# A minibinder for PTS sugar transporter subunit IIA

The target was PTS sugar transporter subunit IIA from Bacillota.

Target sequence: MDLINENLIQINVMLKDKNEVINELAEMLYNDERTCNKEGLIQDILKREEEFSTSMGLGVAIPHAHTEHVNKPSLIFIKLSEAISWGNDDNVELIFGIANPSTNISNDHLKILAELARKLMDDEFRGKLVSIEDKKEALKIVSFLNNCI

Starting binder sequence: QKIAKMLFFVFAEAADYLQGYPEYLEEVDDEEDFEDLVDIFVDYFVDNGLIDEDDEDEFSIRELIRAALRNLIF

Computed backbone of the complex, before any changes:
Amino acid sequence: MDLINENLIQINVMLKDKNEVINELAEMLYNDERTCNKEGLIQDILKREEEFSTSMGLGVAIPHAHTEHVNKPSLIFIKLSEAISWGNDDNVELIFGIANPSTNISNDHLKILAELARKLMDDEFRGKLVSIEDKKEALKIVSFLNNCI
Amino acid sequence: QKIAKMLFFVFAEAADYLQGYPEYLEEVDDEEDFEDLVDIFVDYFVDNGLIDEDDEDEFSIRELIRAALRNLIF
């Protein structure tokens, strides 16, 4: 059971804005067979994002949703080739997408977010993610999160 | 940078607290419920010494807790 794998990691991707990022998150989940309804998933993430921005500062955003359109807890990592605006003057380069099935009563996302947030406070950890060139190396760095589920 | 790092800290601590009280995820139906929950978490952070009083000069602890809870609950 994996929360994140190589198919859910993209490194040095050129995406123009937040909407393209959210579309790409859904495409990656579709390609890893975690959703059968990309459009429904996109709409759930967009709806959540419009209620309150998911930018966290330090170049990080965590676009996410509780959604009926994914079949298991999923974490997606995108490292952008260039930072983009996320709104509210936040520029974002590191994207951690999180999709949690609406039927999941365990609230796995809380443990995932806690452990991720603790790591993201660390300048060295973020620096590794920004400088990485290879999704296999990125997976080594973030795969500890698979222990959360 | 200091404010963002503090947000990550508040986020992690709030997520840990919510894991012990998952019923809070179910109890928030409107903005008044949400602000009541923010009050509970502010009290938790203050009562347990999780926030340095000197840092209040640079940011609002309530705003950080509000931001964390919106991402954790919704």
């Amino acid at each position: 059971m994996d929360l994140i794998n190589e198919n859910l990691i993209q490194i040095n991707v050129m995406l123009k804005d937040k909407n393209e990022v959210i579309n790409e998150l859904a495409e990656m989940l579709y390609n890893d067979e975690r959703t059968c309804n990309k459009e429904g998933l996109i709409q759930d993430i967009l709806k959540r994002e419009e209620e309150f921005s998911t930018s966290m500062g330090l170049g990080v955003a965590i676009p996410h949703a509780h959604t009926e359109h994914v079949n298991k807890p999923s974490l997606i990592f995108i490292k952008l080739s260039e930072a983009i605006s996320w709104g509210n003057d936040d520029n974002v380069e590191l994207i951690f997408g999180i999709a949690n099935p609406s039927t999941n009563i365990s609230n796995d996302h809380l443990k995932i977010l806690a452990e991720l947030a603790r790591k993201l406070m660390d300048d060295e950890f973020r620096g590794k993610l920004v400088s990485i060139e290879d999704k296999k190396e990125a997976l080594k760095i973030v795969s500890f999160l698979n222990n959360c589920i | 940078q200091k404010i963002a790092k503090m947000l990550f800290f508040v986020f992690a601590e709030a997520a840990d607290y919510l894991q012990g009280y998952p019923e809070y995820l179910e109890e928030v139906d409107d903005e008044e419920d949400f602000e009541d929950l923010v009050d509970i978490f502010v009290d938790y952070f203050v009562d347990n010494g999780l926030i340095d009083e000197d840092d209040e000069d640079e940011f609002s602890i309530r705003e950080l807790i509000r931001a964390a809870l919106r991402n954790l609950i919704f």

Every structure and every change in binding described here came from a computer's prediction, and none was observed in an experiment.

## Helix 1 and the surface around target M56

We began with two mutations in the binder, F8K and L18F, and the design ranked far worse. Binder F8 had rested against the target's M56, L58, V60, A117, L120 and M121, and binder L18 against target L110. The mutant could not be placed on the target with any confidence. A charged lysine on so greasy a patch was a plausible cause, though the larger ring at 18 may have contributed.

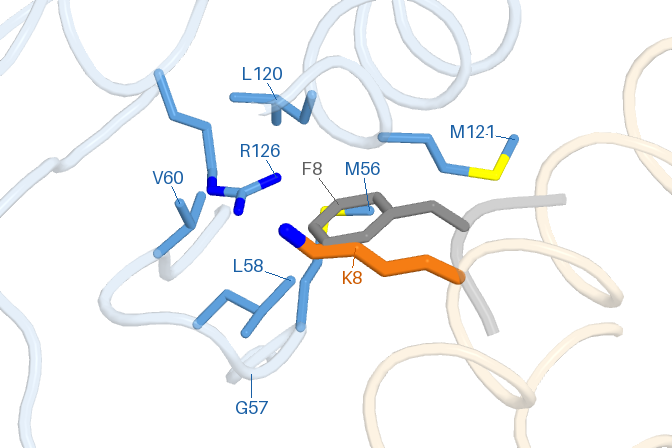
F8K near target M56, L58, V60, L120 and M121, with the old side chain in gray, the new one in orange and target residues in blue. Only one of the repeated predictions is pictured each time, with dashes for its possible hydrogen bonds; the text goes by what most predictions agree on, which may be fewer bonds.

In round 2, F11N and D16P weakened the modelled interaction. Binder F11 had packed against target M56, I62, L113 and A117, a surface the small, polar asparagine only grazed. Proline removed the salt bridge from binder D16 to target R118, and it also tends to disrupt helices. Either mutation could have been responsible.

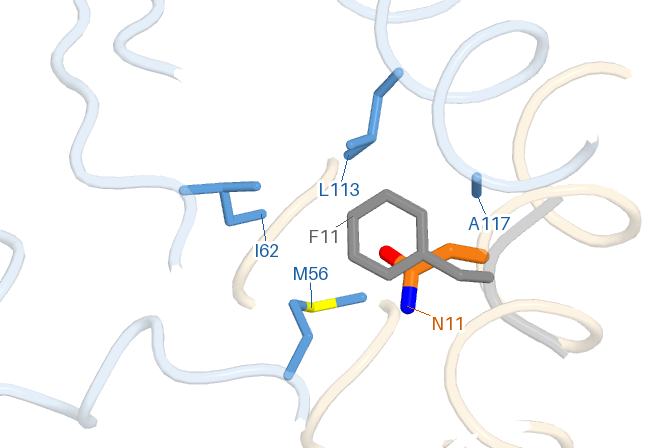
F11N beside target M56, I62, L113 and A117.

Round 3 paired Q1W with R70V, for a predicted loss. Despite its size, the tryptophan made less contact with target L58 than the glutamine had. Over in binder helix 5, valine still touched target F52, but the backbone hydrogen bond to target R48 was gone.

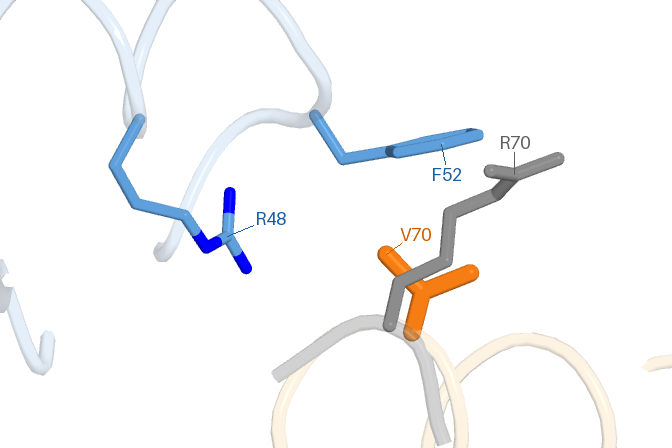
R70V with target R48 and F52.

With F11R and Q19Y in round 4, the modelled interface deteriorated sharply. Arginine kept only target M56 among the phenylalanine's partners, and tyrosine shifted from target L110 and K111 to N107 and K111. Binder A4, L7 and L18 also lost contacts, although binder D16 gained a salt bridge to target K111. A charge at 11 may have unsettled the whole helix.

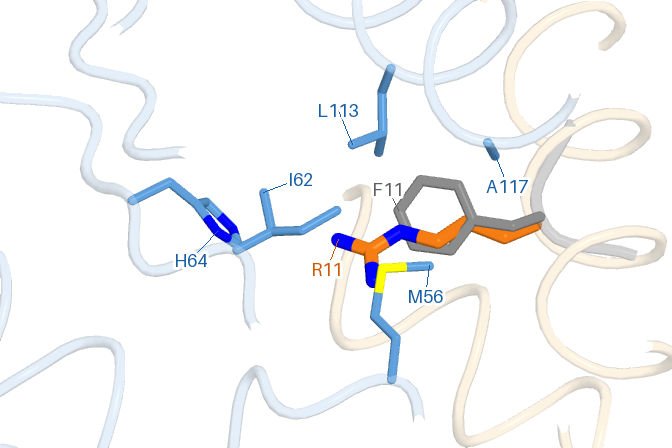
F11R among target M56, I62, H64, L113 and A117.

## Helix 5 and the region of target R48, F52 and L110

Round 5 brought F8L, N71H and L72A, which were predicted to impair binding. Leucine at 8 held most of the old patch but missed target L58 and V60. Histidine gave up the asparagine's hydrogen bonds to target R48 and H64 and lay against F52, T54 and M56 instead. Alanine at 72 lost the leucine's packing on target L110 and L113, along with a backbone hydrogen bond to H109. With so much changed, we could not single out a cause.

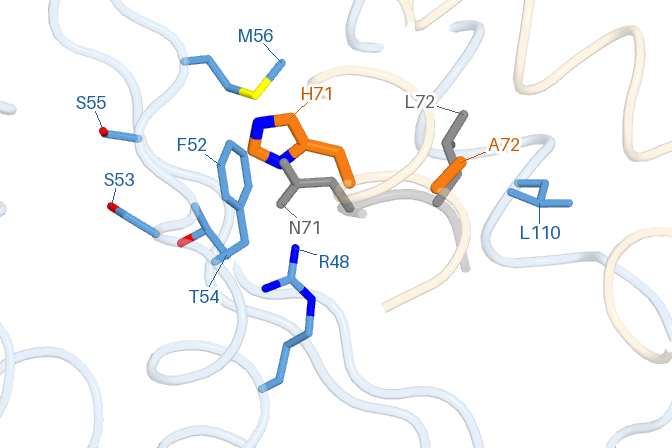
N71H and L72A near target R48, F52, T54, M56 and L110.

In round 6, Q1S, L25I and R70F made the modelled interaction stronger. Serine hardly reached target L58, while position 25 moved from target N107 to L110, a natural partner for isoleucine. Phenylalanine at 70 lost the backbone hydrogen bond to target R48 but lay against R48, E51 and F52. The valine tried earlier had reached only F52, so the broad ring may have helped, although the three mutations were never separated. All three entered the parent sequence.

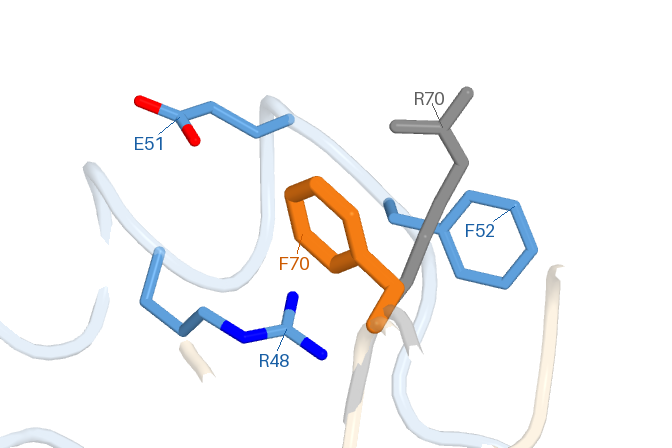
R70F beside target R48, E51 and F52.

A15L and L72M, in round 7, gave a large predicted loss. Binder A15 had touched only target A114, and leucine extended to L110 and L113 as well. Methionine at 72 gained a backbone hydrogen bond to target H109 but let go of L113, and binder Q19 came away from target L110 and K111. Perhaps the bigger residue at 15 crowded a surface that its neighbours already occupied.

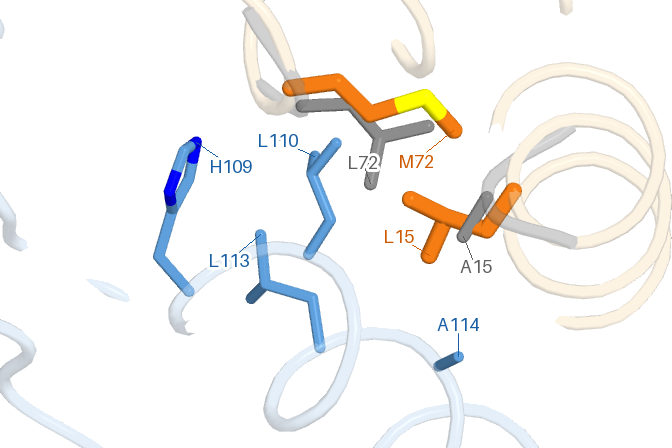
L72M and A15L around target H109, L110, L113 and A114.

Round 8 tried F8L, F9K and F74Y, and the ranking was essentially unchanged. Leucine again kept target M56, A117, L120 and M121 without reaching L58 or V60. Position 9 only brushed target M121 before and after, as did position 74 with target R48, H64 and H66. A smaller hydrophobic residue seemed adequate at 8, but the parent sequence stayed as it was.

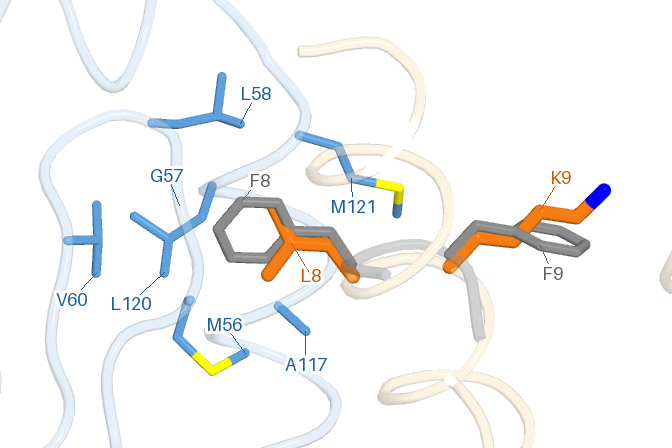
F8L and F9K near target M56, L58, V60, A117, L120 and M121.

Then came Q19M, D43S and L72F in round 9, and the modelled interaction became much weaker. Methionine kept target L110 but lost K111, and position 43 had no lasting target contact in either form. Phenylalanine at 72 touched target L110 and L113 just as leucine had, while binder F11 lost L113. The ring might have competed for that space, but these modest contact changes did not account for so large a drop.

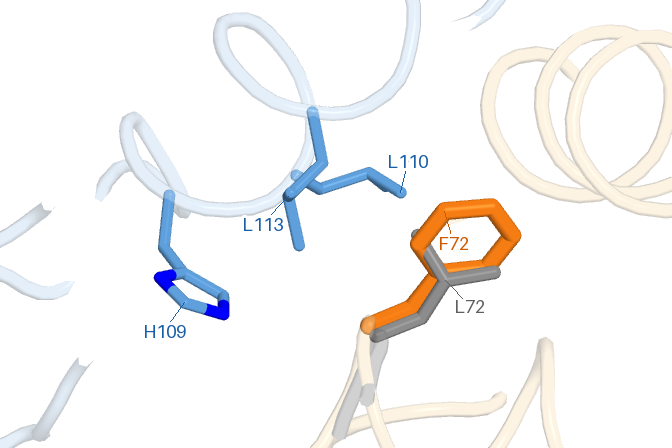
L72F with target H109, L110 and L113.

## Where the two helices meet target L113

Round 10 combined F8L with A15G, and the modelled interface improved. Leucine made the same contacts as before, and glycine only skimmed target L110 and A114, where alanine had packed on A114. Binder F11 lost target L113, and binder D16 came near the like-charged target E115, so the contacts offered no clear explanation. Since F8L had appeared in a neutral round, we might suspect that glycine gave the helix room to settle, but it was never tested alone. Both mutations joined the parent sequence.

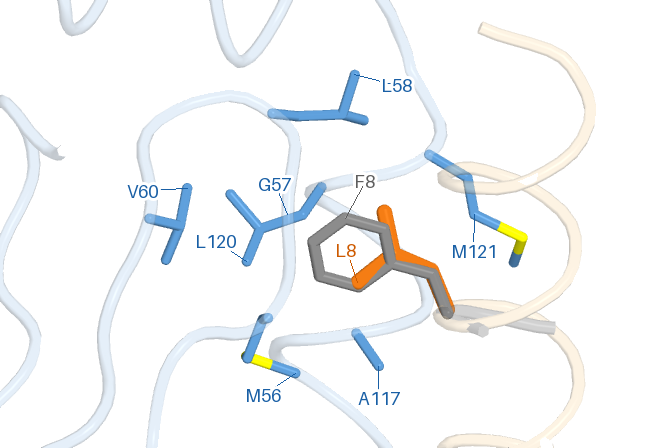
F8L against target M56, L58, V60, A117, L120 and M121.

N71H and L72A returned in round 11, and this design ranked far worse than its parent. Histidine kept a hydrogen bond to target R48, but traded I62 and a backbone hydrogen bond to H109 for packing on F52, T54 and M56. Alanine made only glancing contact with target L110 and L113, and binder F11 regaining L113 did not rescue the design. A methyl group was probably too short to cover those two leucines.

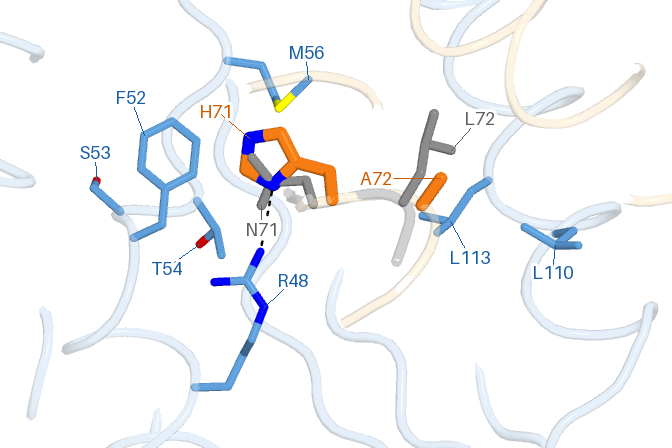
N71H and L72A near target R48, F52, M56, L110 and L113.

For K2F and F74Y in round 12, predicted binding stayed about level. Position 2 made no stable contact as either lysine or phenylalanine. Tyrosine at 74 lacked the backbone hydrogen bond to target R48 seen in this parent and sat loosely by R48, H64 and H66. Apparently little depended on that bond.

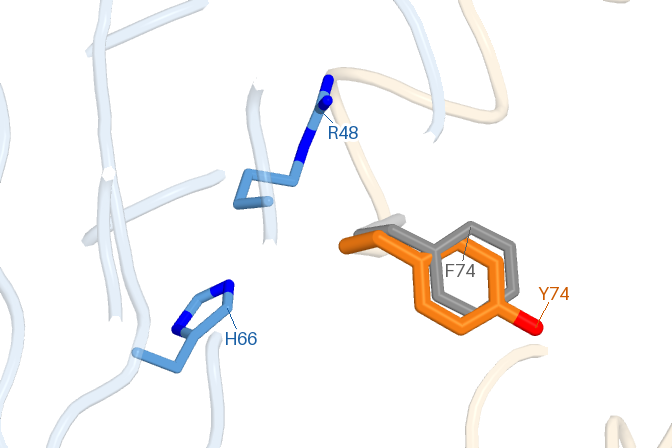
F74Y beside target R48 and H66.

Round 13 put F11I together with F74Y, for a predicted gain. Isoleucine kept target M56 and A117 and exchanged I62 for L113. Tyrosine again gave up the backbone bond to target R48. Elsewhere, binder D16 no longer sat close to target E115, and binder N71 lost target I62. F74Y had made little difference in the previous round, so F11I was the likelier source of the gain. Unlike asparagine or arginine, it offered a compact, nonpolar shape to a nonpolar site. Both mutations were carried into the parent sequence.

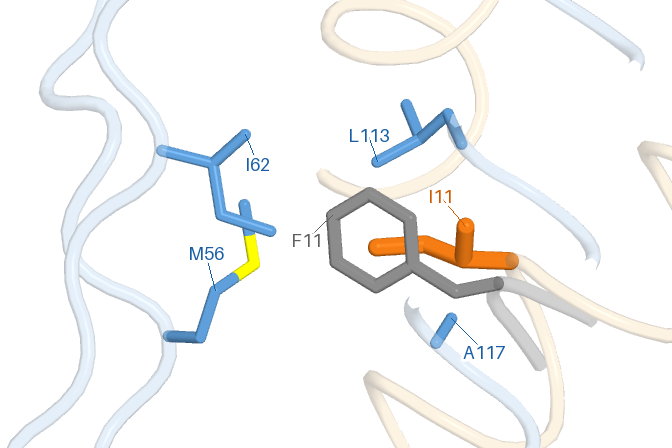
F11I among target M56, I62, L113 and A117.

## The rim of the interface and the patch at target M121

D29K, A67S and N71H left the ranking about the same in round 14. Position 29 stayed clear of the target, and serine touched target F52 as alanine had. Histidine preserved the asparagine's hydrogen bonds to target R48 and H109 and its packing on M56, and added F52. So histidine could be tolerated with binder L72 in place, which pointed to L72A as the likelier problem in rounds 5 and 11.

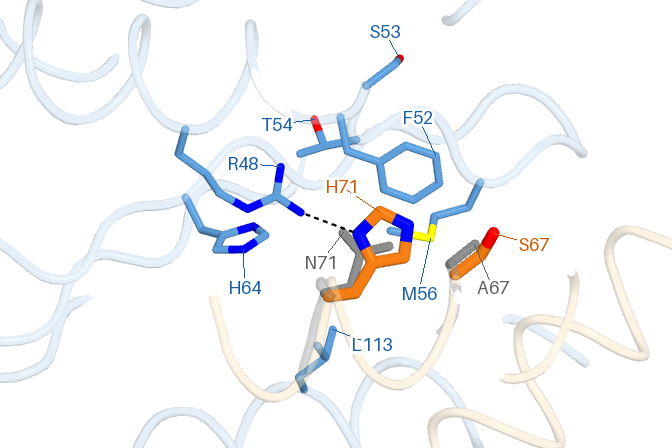
N71H and A67S near target R48, F52, T54, M56 and H64.

In round 15, F9Y and Y74N produced no clear predicted change. Tyrosine at 9 loosened the phenylalanine's contact with target M121. Asparagine at 74 stayed on the fringe of target R48, H64 and H66, suggesting that this position did not need a ring.

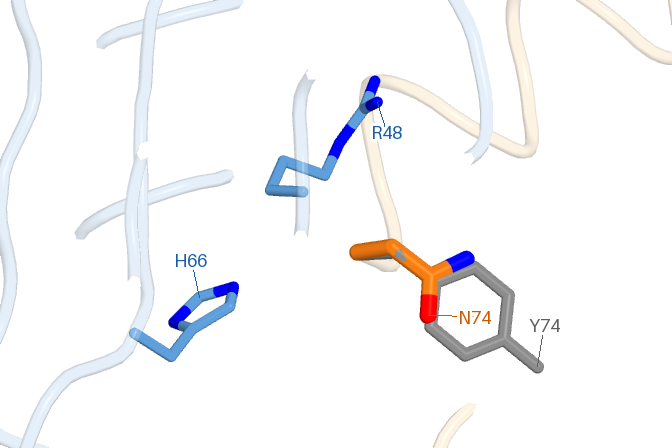
Y74N with target R48 and H66.

Round 16 introduced L7Y, I25P and A67V, and the design ranked worse. Positions 7 and 67 kept their partners, target M56 and F52 respectively. Proline, however, scarcely reached target L110, and binder Q19 lost that residue too, despite a new backbone hydrogen bond from binder I73 to target H66. Poorer cover of L110, or proline distorting binder helix 2, could have explained the result.

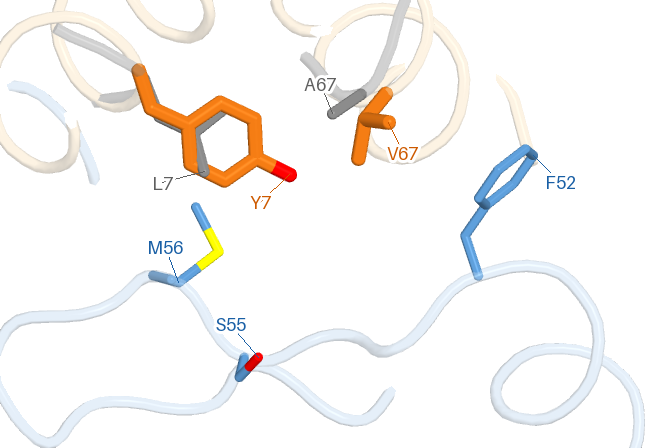
L7Y and A67V beside target F52, S55 and M56.

With L7F and G20E in round 17, the modelled interaction held steady. Phenylalanine rested on target M56 as leucine had, and neither residue at 20 engaged the target. Position 7 seemed to have room for a ring without profiting from it.

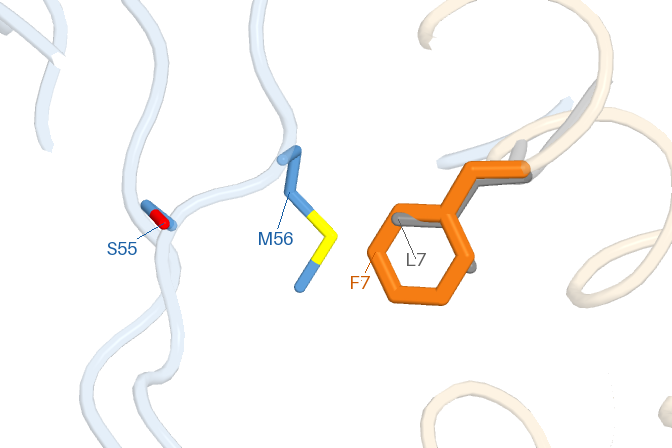
L7F next to target S55 and M56.

L8G and L72V were predicted to impair binding in round 18. Without a side chain, position 8 lost target L120 and kept only faint contact with M56, A117 and M121. The shorter valine held target L113 but not L110, and binder I11 lost target M56. Both mutations stripped away hydrophobic packing, and either could have carried the cost.

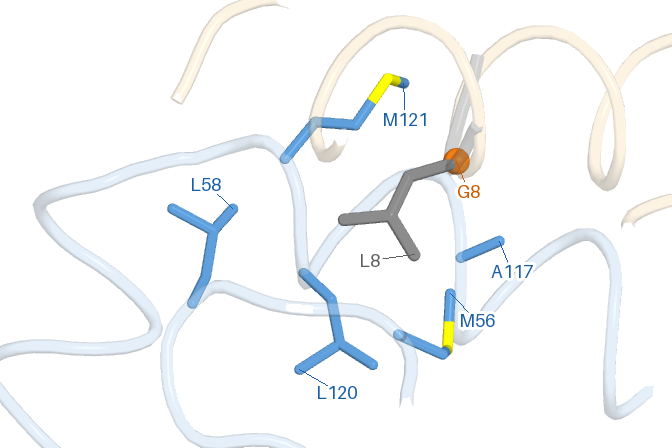
L8G near target M56, L58, A117, L120 and M121.

Round 19 tested A4R and L7F, with neither a predicted gain nor a loss. Arginine kept the alanine's contacts with target G57 and L58 and added a salt bridge to target D90, while phenylalanine again lay on target M56. An exposed charge pair often earns little because water competes for both partners, which may have been the case here.

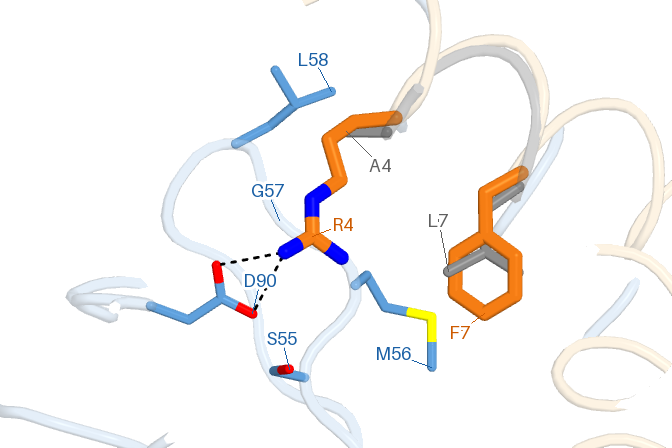
A4R and L7F with target M56, G57, L58 and D90.

## The whole interface

The best design was the one from round 13, carrying Q1S, F8L, F11I, A15G, L25I, R70F and F74Y. It ranked far better than the starting binder, and its interface was predicted with confidence.

Final binder sequence: SKIAKMLLFVIAEAGDYLQGYPEYIEEVDDEEDFEDLVDIFVDYFVDNGLIDEDDEDEFSIRELIRAALFNLIY

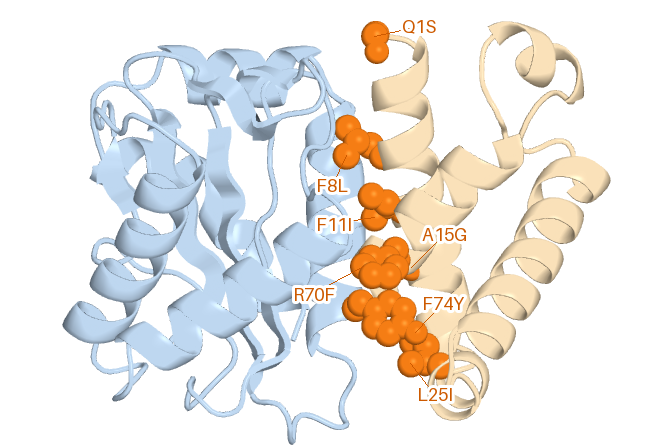
The whole final complex, with the target in pale blue, the binder in pale orange and side chains that differ from the start as orange spheres.

So what did this target want from a binder? Bearing in mind that mutations always came in groups, the predictions favored hydrophobic side chains of the right size. Binder position 8 suited leucine or phenylalanine against target M56, A117, L120 and M121, and position 11 did best with isoleucine against target M56, L113 and A117. Position 72 favored leucine across target L110 and L113, since every design that replaced it ranked worse. Binder L18, Q19 and I25 completed the cover of target L110, and the favored designs kept position 15 very small.

Around that core, the predictions favored phenylalanine at binder position 70, spanning target R48, E51 and F52, and accepted asparagine or histidine at 71 to hydrogen-bond with target R48 and H109. The best design also retained salt bridges from binder K5 to target D123 and from binder D16 to target R118. Binder positions 4, 7, 9 and 74 were more forgiving.

The changes to avoid, as far as the predictions went, were charged or polar residues at binder positions 8 and 11, glycine at 8, bulk at 15, proline at 16 or 25, and any departure from leucine at 72.